Shaping a nanobody against a PABS domain-containing protein

A lysine on a loop of the target, flanked by glycines and acidic residues nearby, offers a binder both a long side chain to rest against and backbone groups for hydrogen bonding. The target is a PABS domain-containing protein from Selaginella moellendorffii, and the site also takes in neighboring helices and strands. All structures and binding effects here are computed, not measured.

Target sequence: MFIDEFSSLPPIIPRGPIAILGLGGGTAARLLLHLWPERELIGWEIDEILIDKARDYLGLSELEGKNKHGGGLTIHIDDALSDANDPEGGFAGIVVDLFSNGDVLPVLKEAETWFKLRKRLRPGGRIMINCVEEQRRGHDDDETLQSTITGENHAR

Starting nanobody: QVQLVETGGGLVQAGGSLRLSCAASGRPISKFAIAWFRQAPGTEREFVALITREGRTKYADSVKGRFVISRDNDKNMAYLQMNSLKSEDTAIYYCGASPWNPYGRPYELDQYDYWGQGTQVTVSS

Predicted structure:
Amino acid sequence: MFIDEFSSLPPIIPRGPIAILGLGGGTAARLLLHLWPERELIGWEIDEILIDKARDYLGLSELEGKNKHGGGLTIHIDDALSDANDPEGGFAGIVVDLFSNGDVLPVLKEAETWFKLRKRLRPGGRIMINCVEEQRRGHDDDETLQSTITGENHAR
Amino acid sequence: QVQLVETGGGLVQAGGSLRLSCAASGRPISKFAIAWFRQAPGTEREFVALITREGRTKYADSVKGRFVISRDNDKNMAYLQMNSLKSEDTAIYYCGASPWNPYGRPYELDQYDYWGQGTQVTVSS
């Protein structure tokens, strides 16, 4: 089951690392570590300049490393859809937050992408999609659930 | 498990230069942020420099502009180039490895899960 609000997911997923695909300025990481500071987060972001700016101006560096509760953030500047640097045993959760020009990446609209993402999960692991306000599509009921997450169309 | 071995320490005159090496084995150094720490007799181990897995660096104020940390993932090595050495740089130098990439908290010893045995650097006047 996909959860409508990713901030409510950590209590219902197994123990283990949580991937953030599309770390950006670190908003999702900051929220998750605020709510569950004991979680290990591993963030991917391909835009090195964005990461540099976020470290310098948005407090991203303060999230990096092990905090006093045992959790923290590790950052990979690399393609988020590559599994080359995945932890042994897979992820307990994967947060998908990949955007281009105000929309999710086109590759996330393909079912194959979501099958590959599921292979990166440990048993009981869940994929979580960051809900962002986007245009509503004139589609059936499933589209209402996916108004900000075009990846939901492709995860099915 | 990764093992770290420091080399390159020795006796050097003030104003001189020395290059320390940190050789990793067991696991690729590319999986870790690497830091150098140093400890003079009767003191606590103090931060010198950090290089993240992506190659971004951070330095203690006391060595900024004089020391350069670097890494060579293909050779499984990290380095500390020490220039314009002063007597107060005399210490045992340790390399440490962190899976956490602790850019915002490089000074905290518990960020580093693995340590070498250290190499002595002695700077004479």

Numbering is sequential along each chain and follows no antibody scheme. That lysine is Lys66, and the binder's CDR3 meets its loop through Trp100, Arg105, Asp110 and Gln111. In CDR2, Glu54 pairs with target Arg55, and Arg56 with target Asp52 and Asp56. Each trial mutates the working design, the best binder so far, which at first is the starting nanobody.

Trial 1. What does R53W, in CDR2, do?

Result: It is expected to enhance affinity. Binder Arg53 hydrogen-bonds to the backbone of target Ile75. Tryptophan keeps that bond and also lies against target Thr74 and His76, suggesting that a broad ring covers this strand better than a flexible, charged chain. R53W joins the working design.

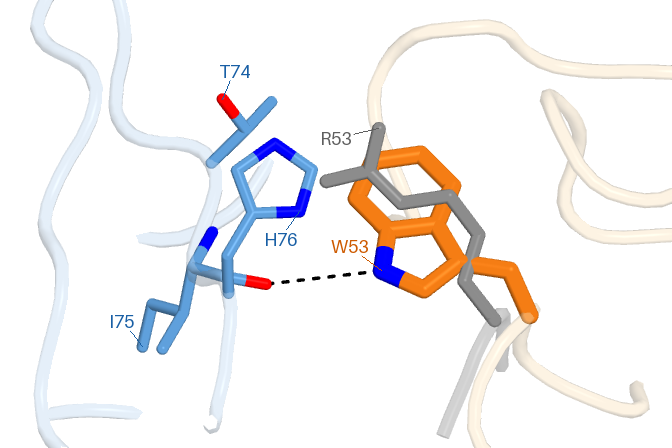
R53W beside target Thr74, Ile75 and His76, with the old side chain gray, the new one orange and target residues blue. Throughout, dashed lines are the polar contacts of just the one model drawn; the text goes by what most predictions agree on, which may be fewer bonds.

Trial 2. How does Q111N, a shorter amide in CDR3, fare?

Result: The prediction is essentially unchanged. Asparagine preserves glutamine's hydrogen bond to the backbone of target Lys66 but gives up the packing against that residue, and binder Asp110 loses its backbone bond to it. These contacts appear dispensable. The mutation is not kept.

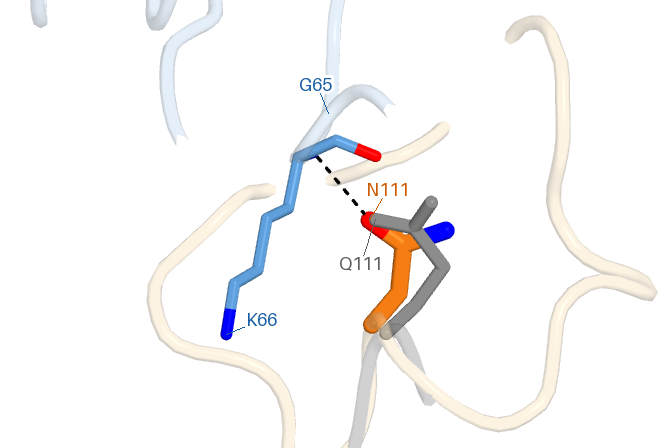
Q111N near target Gly65 and Lys66.

Trial 3. What follows from R56D+Q111S+D113Y?

Result: The modelled interface deteriorates sharply, and the variant cannot be placed reliably. In the working design, Arg56 forms a salt bridge with target Asp52, while in CDR3 Gln111 bonds to target Lys66 and Asp113 grazes it. An aspartate at 56 could repel its former partner, but the mutations are not separated. None is kept.

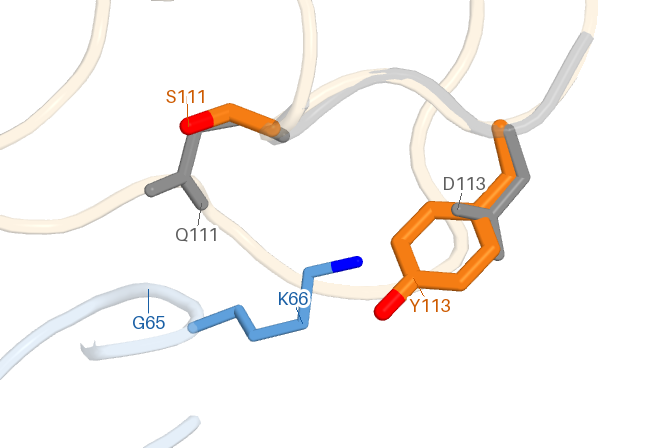
D113Y and Q111S laid onto the earlier design's pose, near target Gly65 and Lys66.

Trial 4. How does W53D+R56M+P102V compare?

Result: It comes out far behind in the prediction and is dropped. The set removes the ring against target Thr74 and His76, the charge paired with target Asp52, and a CDR3 proline that brushes target Glu64 and Gly65. Any of these might matter, and there is no dependable new structure to inspect.

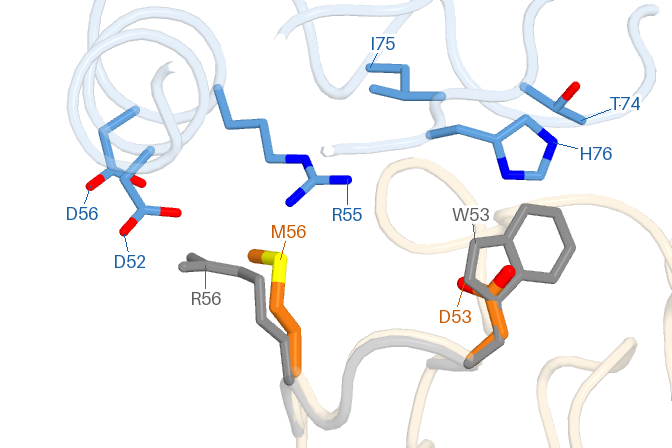
R56M and W53D laid onto the earlier design's pose, with target Asp52, Arg55, Asp56 and Thr74 to His76.

Trial 5. What happens when D113S removes a charge from CDR3?

Result: The predicted effect is neutral. Binder Asp113 only skims target Lys66, and serine makes no lasting contact. Hydrogen bonds from binder Arg105 to target Gly65 and from binder Asp110 to target Lys66 also disappear, at no evident cost. Asp113 stays.

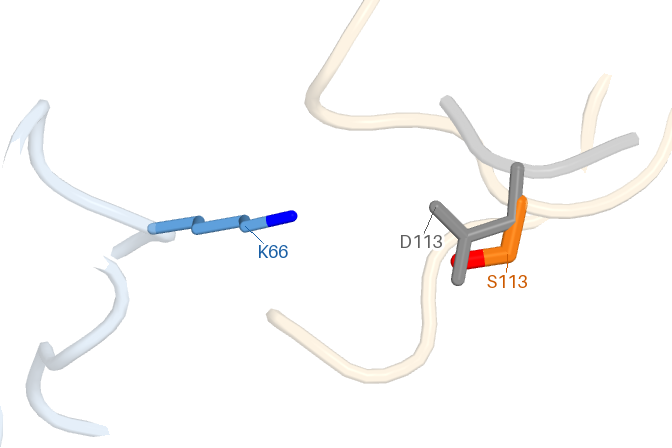
D113S near target Lys66.

Trial 6. What is the effect of W53Q+W100F+P102I?

Result: The combination is computed to be very unfavorable and is set aside. Binder Trp100 ordinarily nestles against target Glu40, Gly65, Lys66, Gly71 and Gly72, and binder Trp53 covers the nearby strand. Shrinking both plausibly sacrifices packing, while replacing Pro102 may loosen CDR3. The variant's position is too uncertain to tell.

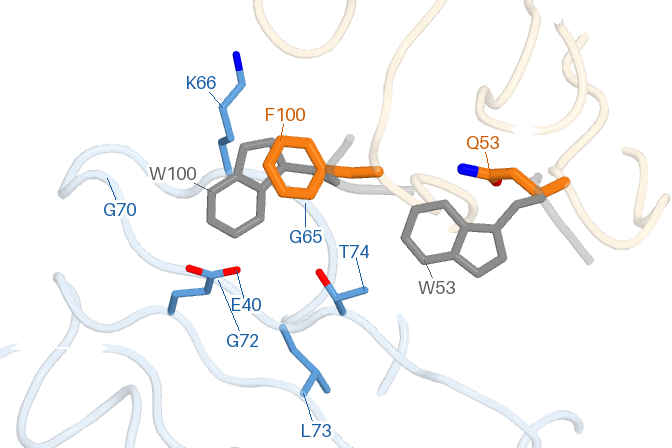
W100F and W53Q with target Glu40, Gly65, Lys66, Gly72 and Thr74.

Trial 7. What does Q111W do at the target's lysine loop?

Result: It is expected to reduce affinity greatly, and no convincing binding geometry emerges. The amide that bonds to the backbone of target Lys66 gives way to a bulky ring. Since asparagine is tolerated, the position probably suits a compact polar group. Gln111 remains.

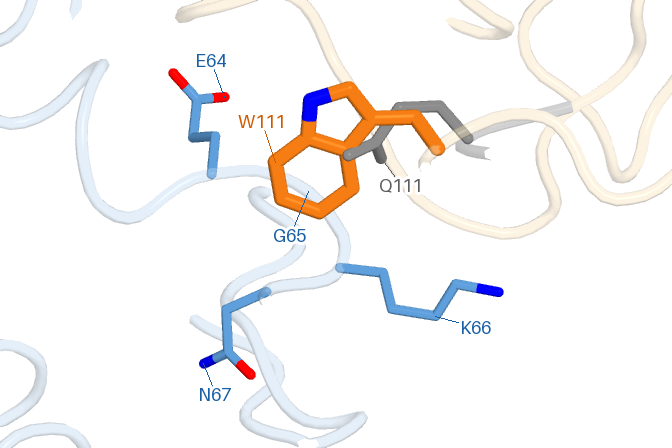
Q111W beside target Glu64, Gly65, Lys66 and Asn67.

Trial 8. Where does Y103H, in CDR3, leave the design?

Result: It comes out about level in the prediction. Binder Tyr103 lightly touches target Ser61 and Glu64, whereas histidine hydrogen-bonds to target Arg55 and rests against it and Glu64. The added contacts bring no gain, perhaps because burying polar groups costs them their bonds to water. Tyr103 is retained.

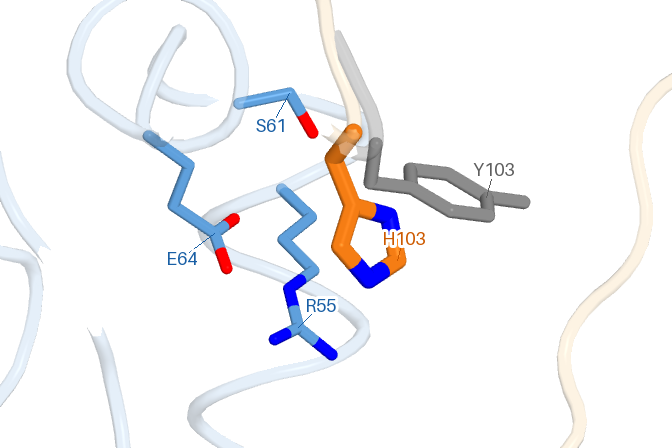
Y103H with target Arg55, Ser61 and Glu64.

Trial 9. What comes of the charge reversal E54K in CDR2?

Result: The predicted effect is strongly negative, with no trustworthy placement of the binder. Its Glu54 forms a salt bridge with Arg55 on a target helix. Lysine cannot make that pairing and would probably be repelled as well. The mutation is discarded.

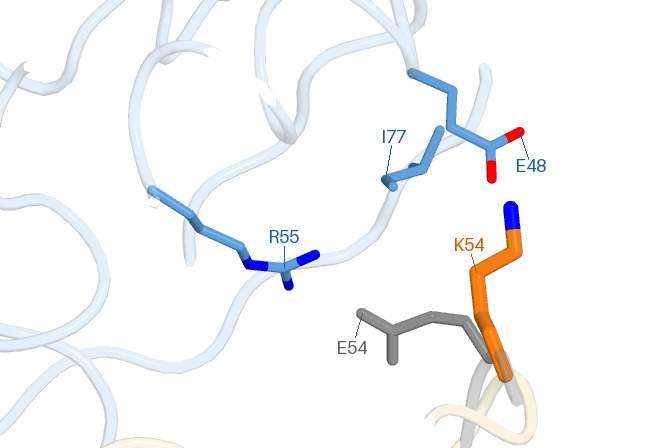
E54K near target Glu48, Arg55 and Ile77.

Trial 10. How does W100F fare alone?

Result: It falls far behind in the prediction, and the complex is no longer well defined. Glycines leave the target's backbone accessible to a flat ring, and phenylalanine is presumably too small to span the patch that tryptophan covers. This mutation could suffice to explain trial 6, though that does not clear its companions. Trp100 stays.

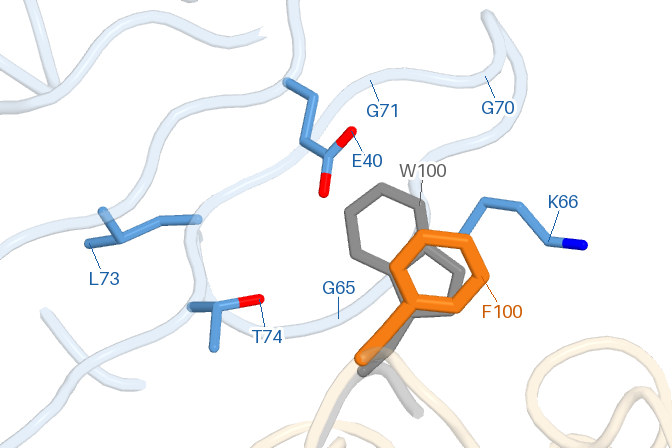
W100F with target Glu40, Gly65, Lys66, Gly70 and Gly71.

Trial 11. What about E54V, an uncharged replacement?

Result: The modelled interface deteriorates severely, leaving the binder's orientation unresolved. Valine, like lysine, forfeits the salt bridge to target Arg55, so repulsion alone cannot account for both variants. At this stage the design seems to depend on glutamate itself, which is retained.

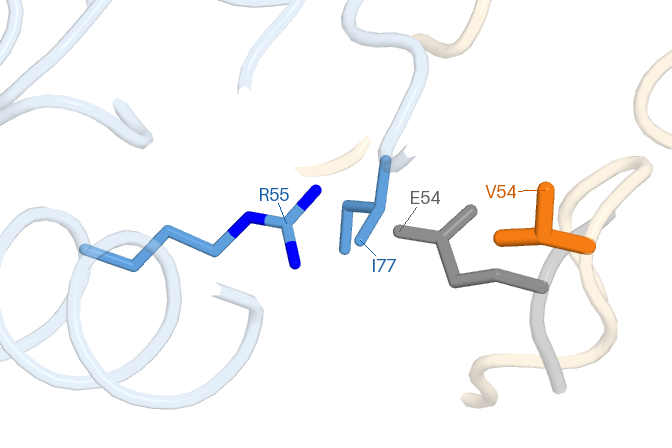
E54V near target Arg55 and Ile77.

Trial 12. What does D110W, in CDR3, change?

Result: Predicted affinity hardly moves. Binder residue 110 bonds to target Lys66 through its backbone, so the bond survives the swap. Tryptophan adds packing against target Asn67 and Lys68, while binder Arg105 loses its bond to target Gly65. The position appears to have room for bulk without benefiting from it, and the mutation is not adopted.

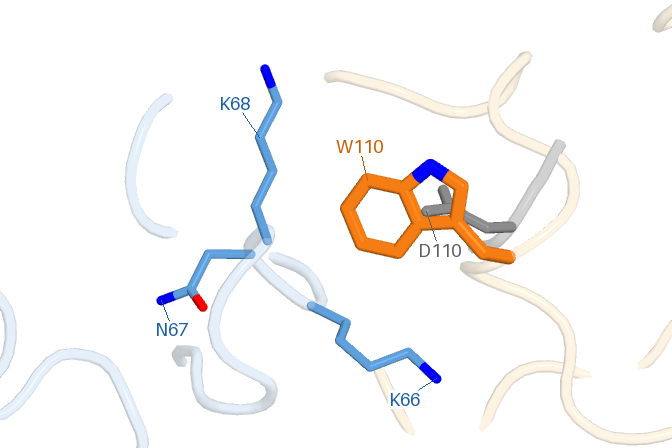
D110W beside target Lys66, Asn67 and Lys68.

Trial 13. How does CDR3 respond to P102T+P106Y+Q111N?

Result: The set is computed to be unfavorable and is not kept. Binder Thr102 just reaches target Gly65, position 106 has no stable contact before or after, and Asn111 preserves the contacts with target Lys66. Binder Arg105 trades its bond to the backbone of that lysine for packing against target Asn67. Since Q111N alone is neutral, losing the prolines may disturb the loop's shape, though neither is tested alone.

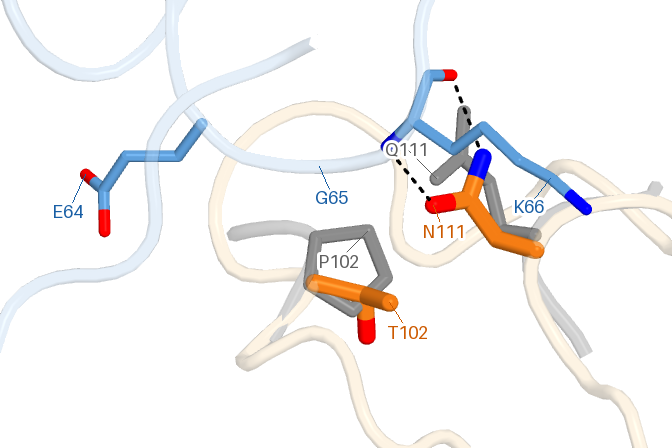
Q111N and P102T near target Glu64, Gly65 and Lys66.

Trial 14. What does R56K+N101K+E108Q produce?

Result: A large reduction in affinity is expected, and the binder finds no clear seat. Lysine at 56 keeps the charge facing target Asp52 but lacks arginine's forked hydrogen-bonding tip. In CDR3, Asn101 grazes target Arg55 and Glu64, and Glu108 grazes target Lys66, so their mutations make the binder more positive near basic residues. Either explanation is possible, and the set is dropped.

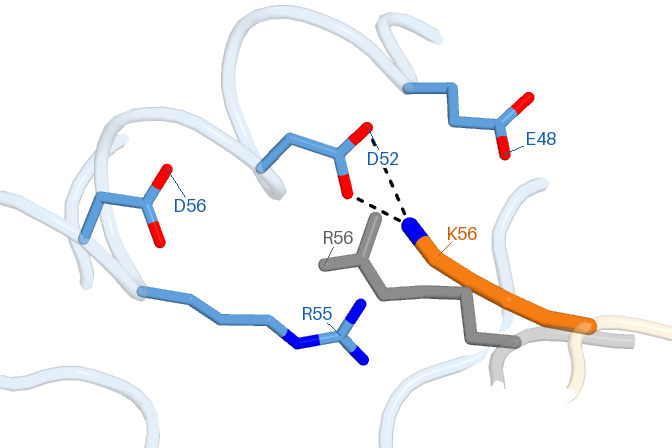
R56K with target Glu48, Asp52, Arg55 and Asp56.

Trial 15. What is the outcome of E108P+D110E+Q111N, in CDR3?

Result: The modelled interface improves greatly. Binder Pro108 makes no persistent contact, Glu110 leans on target Lys66 in place of the earlier backbone bond, and Asn111 still bonds to that lysine's backbone. Binder Gly104 gains a backbone hydrogen bond to target Glu64. Meanwhile, binder Arg105 loses its bonds to target Glu62 and Gly65, and binder Glu54 its salt bridge to target Arg55, so that bridge is not needed in every context.

The contacts do not explain so large a gain. Proline may steady a useful loop shape, but no mutation can be credited individually. All three enter the working design.

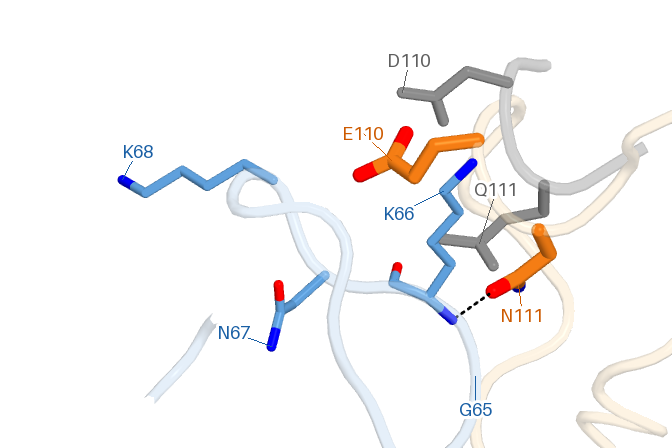
Q111N and D110E beside target Gly65, Lys66, Asn67 and Lys68.

Trial 16. What happens with N101D+Y103L+G104V?

Result: The predicted effect is heavily negative, and no reliable complex is obtained. In the working design, Asn101 skims target Glu64 and Ile75, Tyr103 now rests on target Arg55, and the Gly104 backbone bonds to target Ser61 and Glu64. An acid near a glutamate, a lost ring and a crowded backbone could each contribute. None is carried forward.

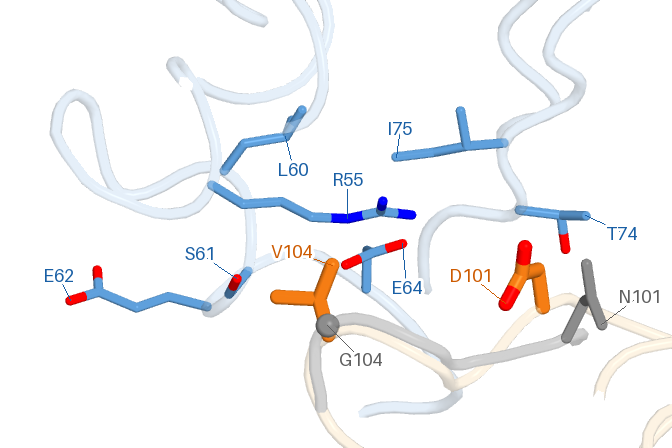
G104V and N101D laid onto the earlier design's pose, with target Arg55, Ser61, Glu64 and Ile75.

Trial 17. How does G104R fare?

Result: It is computed to be highly unfavorable, and the binder's placement becomes uncertain. Having no side chain probably lets Gly104 bring its backbone close to target Ser61 and Glu64, or adopt a bend that other residues resist. That reading also fits the valine in trial 16. Glycine stays.

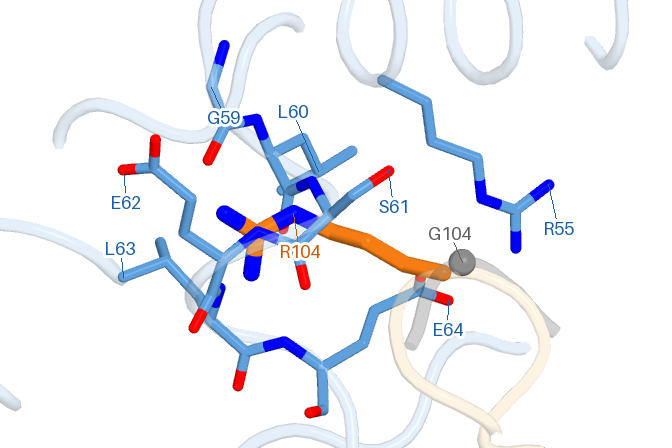
G104R laid onto the earlier design's pose, with target Arg55 and Gly59 to Glu64.

Trial 18. What does P99K, in CDR3, do?

Result: It comes out ahead in the prediction. Binder Pro99 has only a glancing contact with target Thr74, whereas lysine forms a salt bridge with target Glu40. The gain likely comes from pairing this strand's acid, right beside binder Trp100, with an opposite charge. P99K is kept.

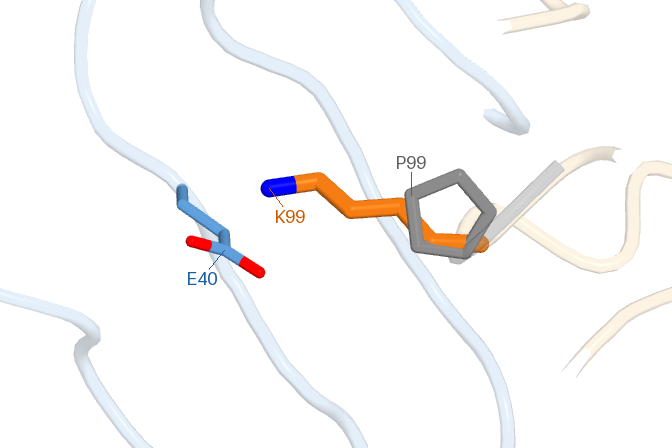
P99K with target Glu40.

The best design overall carries R53W+P99K+E108P+D110E+Q111N. It comes out far ahead of the starting nanobody in the prediction, with a confidently modelled interface.

Final sequence: QVQLVETGGGLVQAGGSLRLSCAASGRPISKFAIAWFRQAPGTEREFVALITWEGRTKYADSVKGRFVISRDNDKNMAYLQMNSLKSEDTAIYYCGASKWNPYGRPYPLENYDYWGQGTQVTVSS

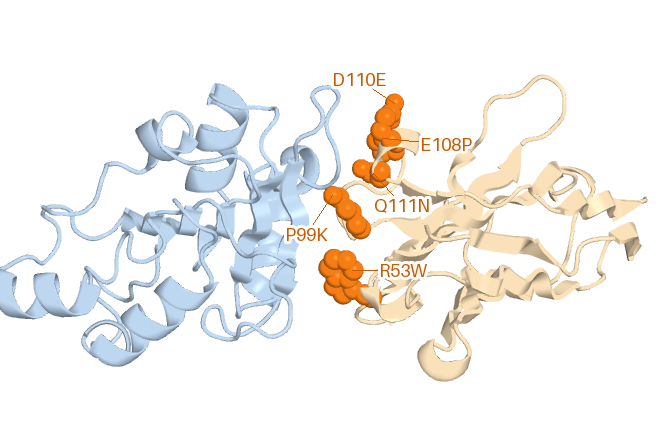
The whole final complex, with the target pale blue, the binder pale orange and side chains that differ from the start as orange spheres.

Against this target, the predictions favor large, flat rings at binder positions 53 and 100: Trp53 on the strand at target Thr74 and His76, and Trp100 on the glycine-rich patch beside target Lys66. They also favor positive charges that reach acids, with binder Lys99 meeting target Glu40 and binder Arg56 meeting target Glu48 and Asp52, although Arg56 is never mutated alone.

Along the target's stretch from Ser61 to Lys66, the favored binder uses the backbone of Gly104, the packing and hydrogen bonds of Arg105, and an amide at 111, best as Asn111 together with Pro108 and Glu110. Binder positions 103, 110 and 113 each tolerate a substitution with little predicted change.

The predictions argue against shrinking binder Trp100, putting bulk at 104 or 111, or replacing Glu54 with lysine or valine, even though its salt bridge is absent from the final model. More tentatively, they favor leaving binder Pro102 and Pro106 in place.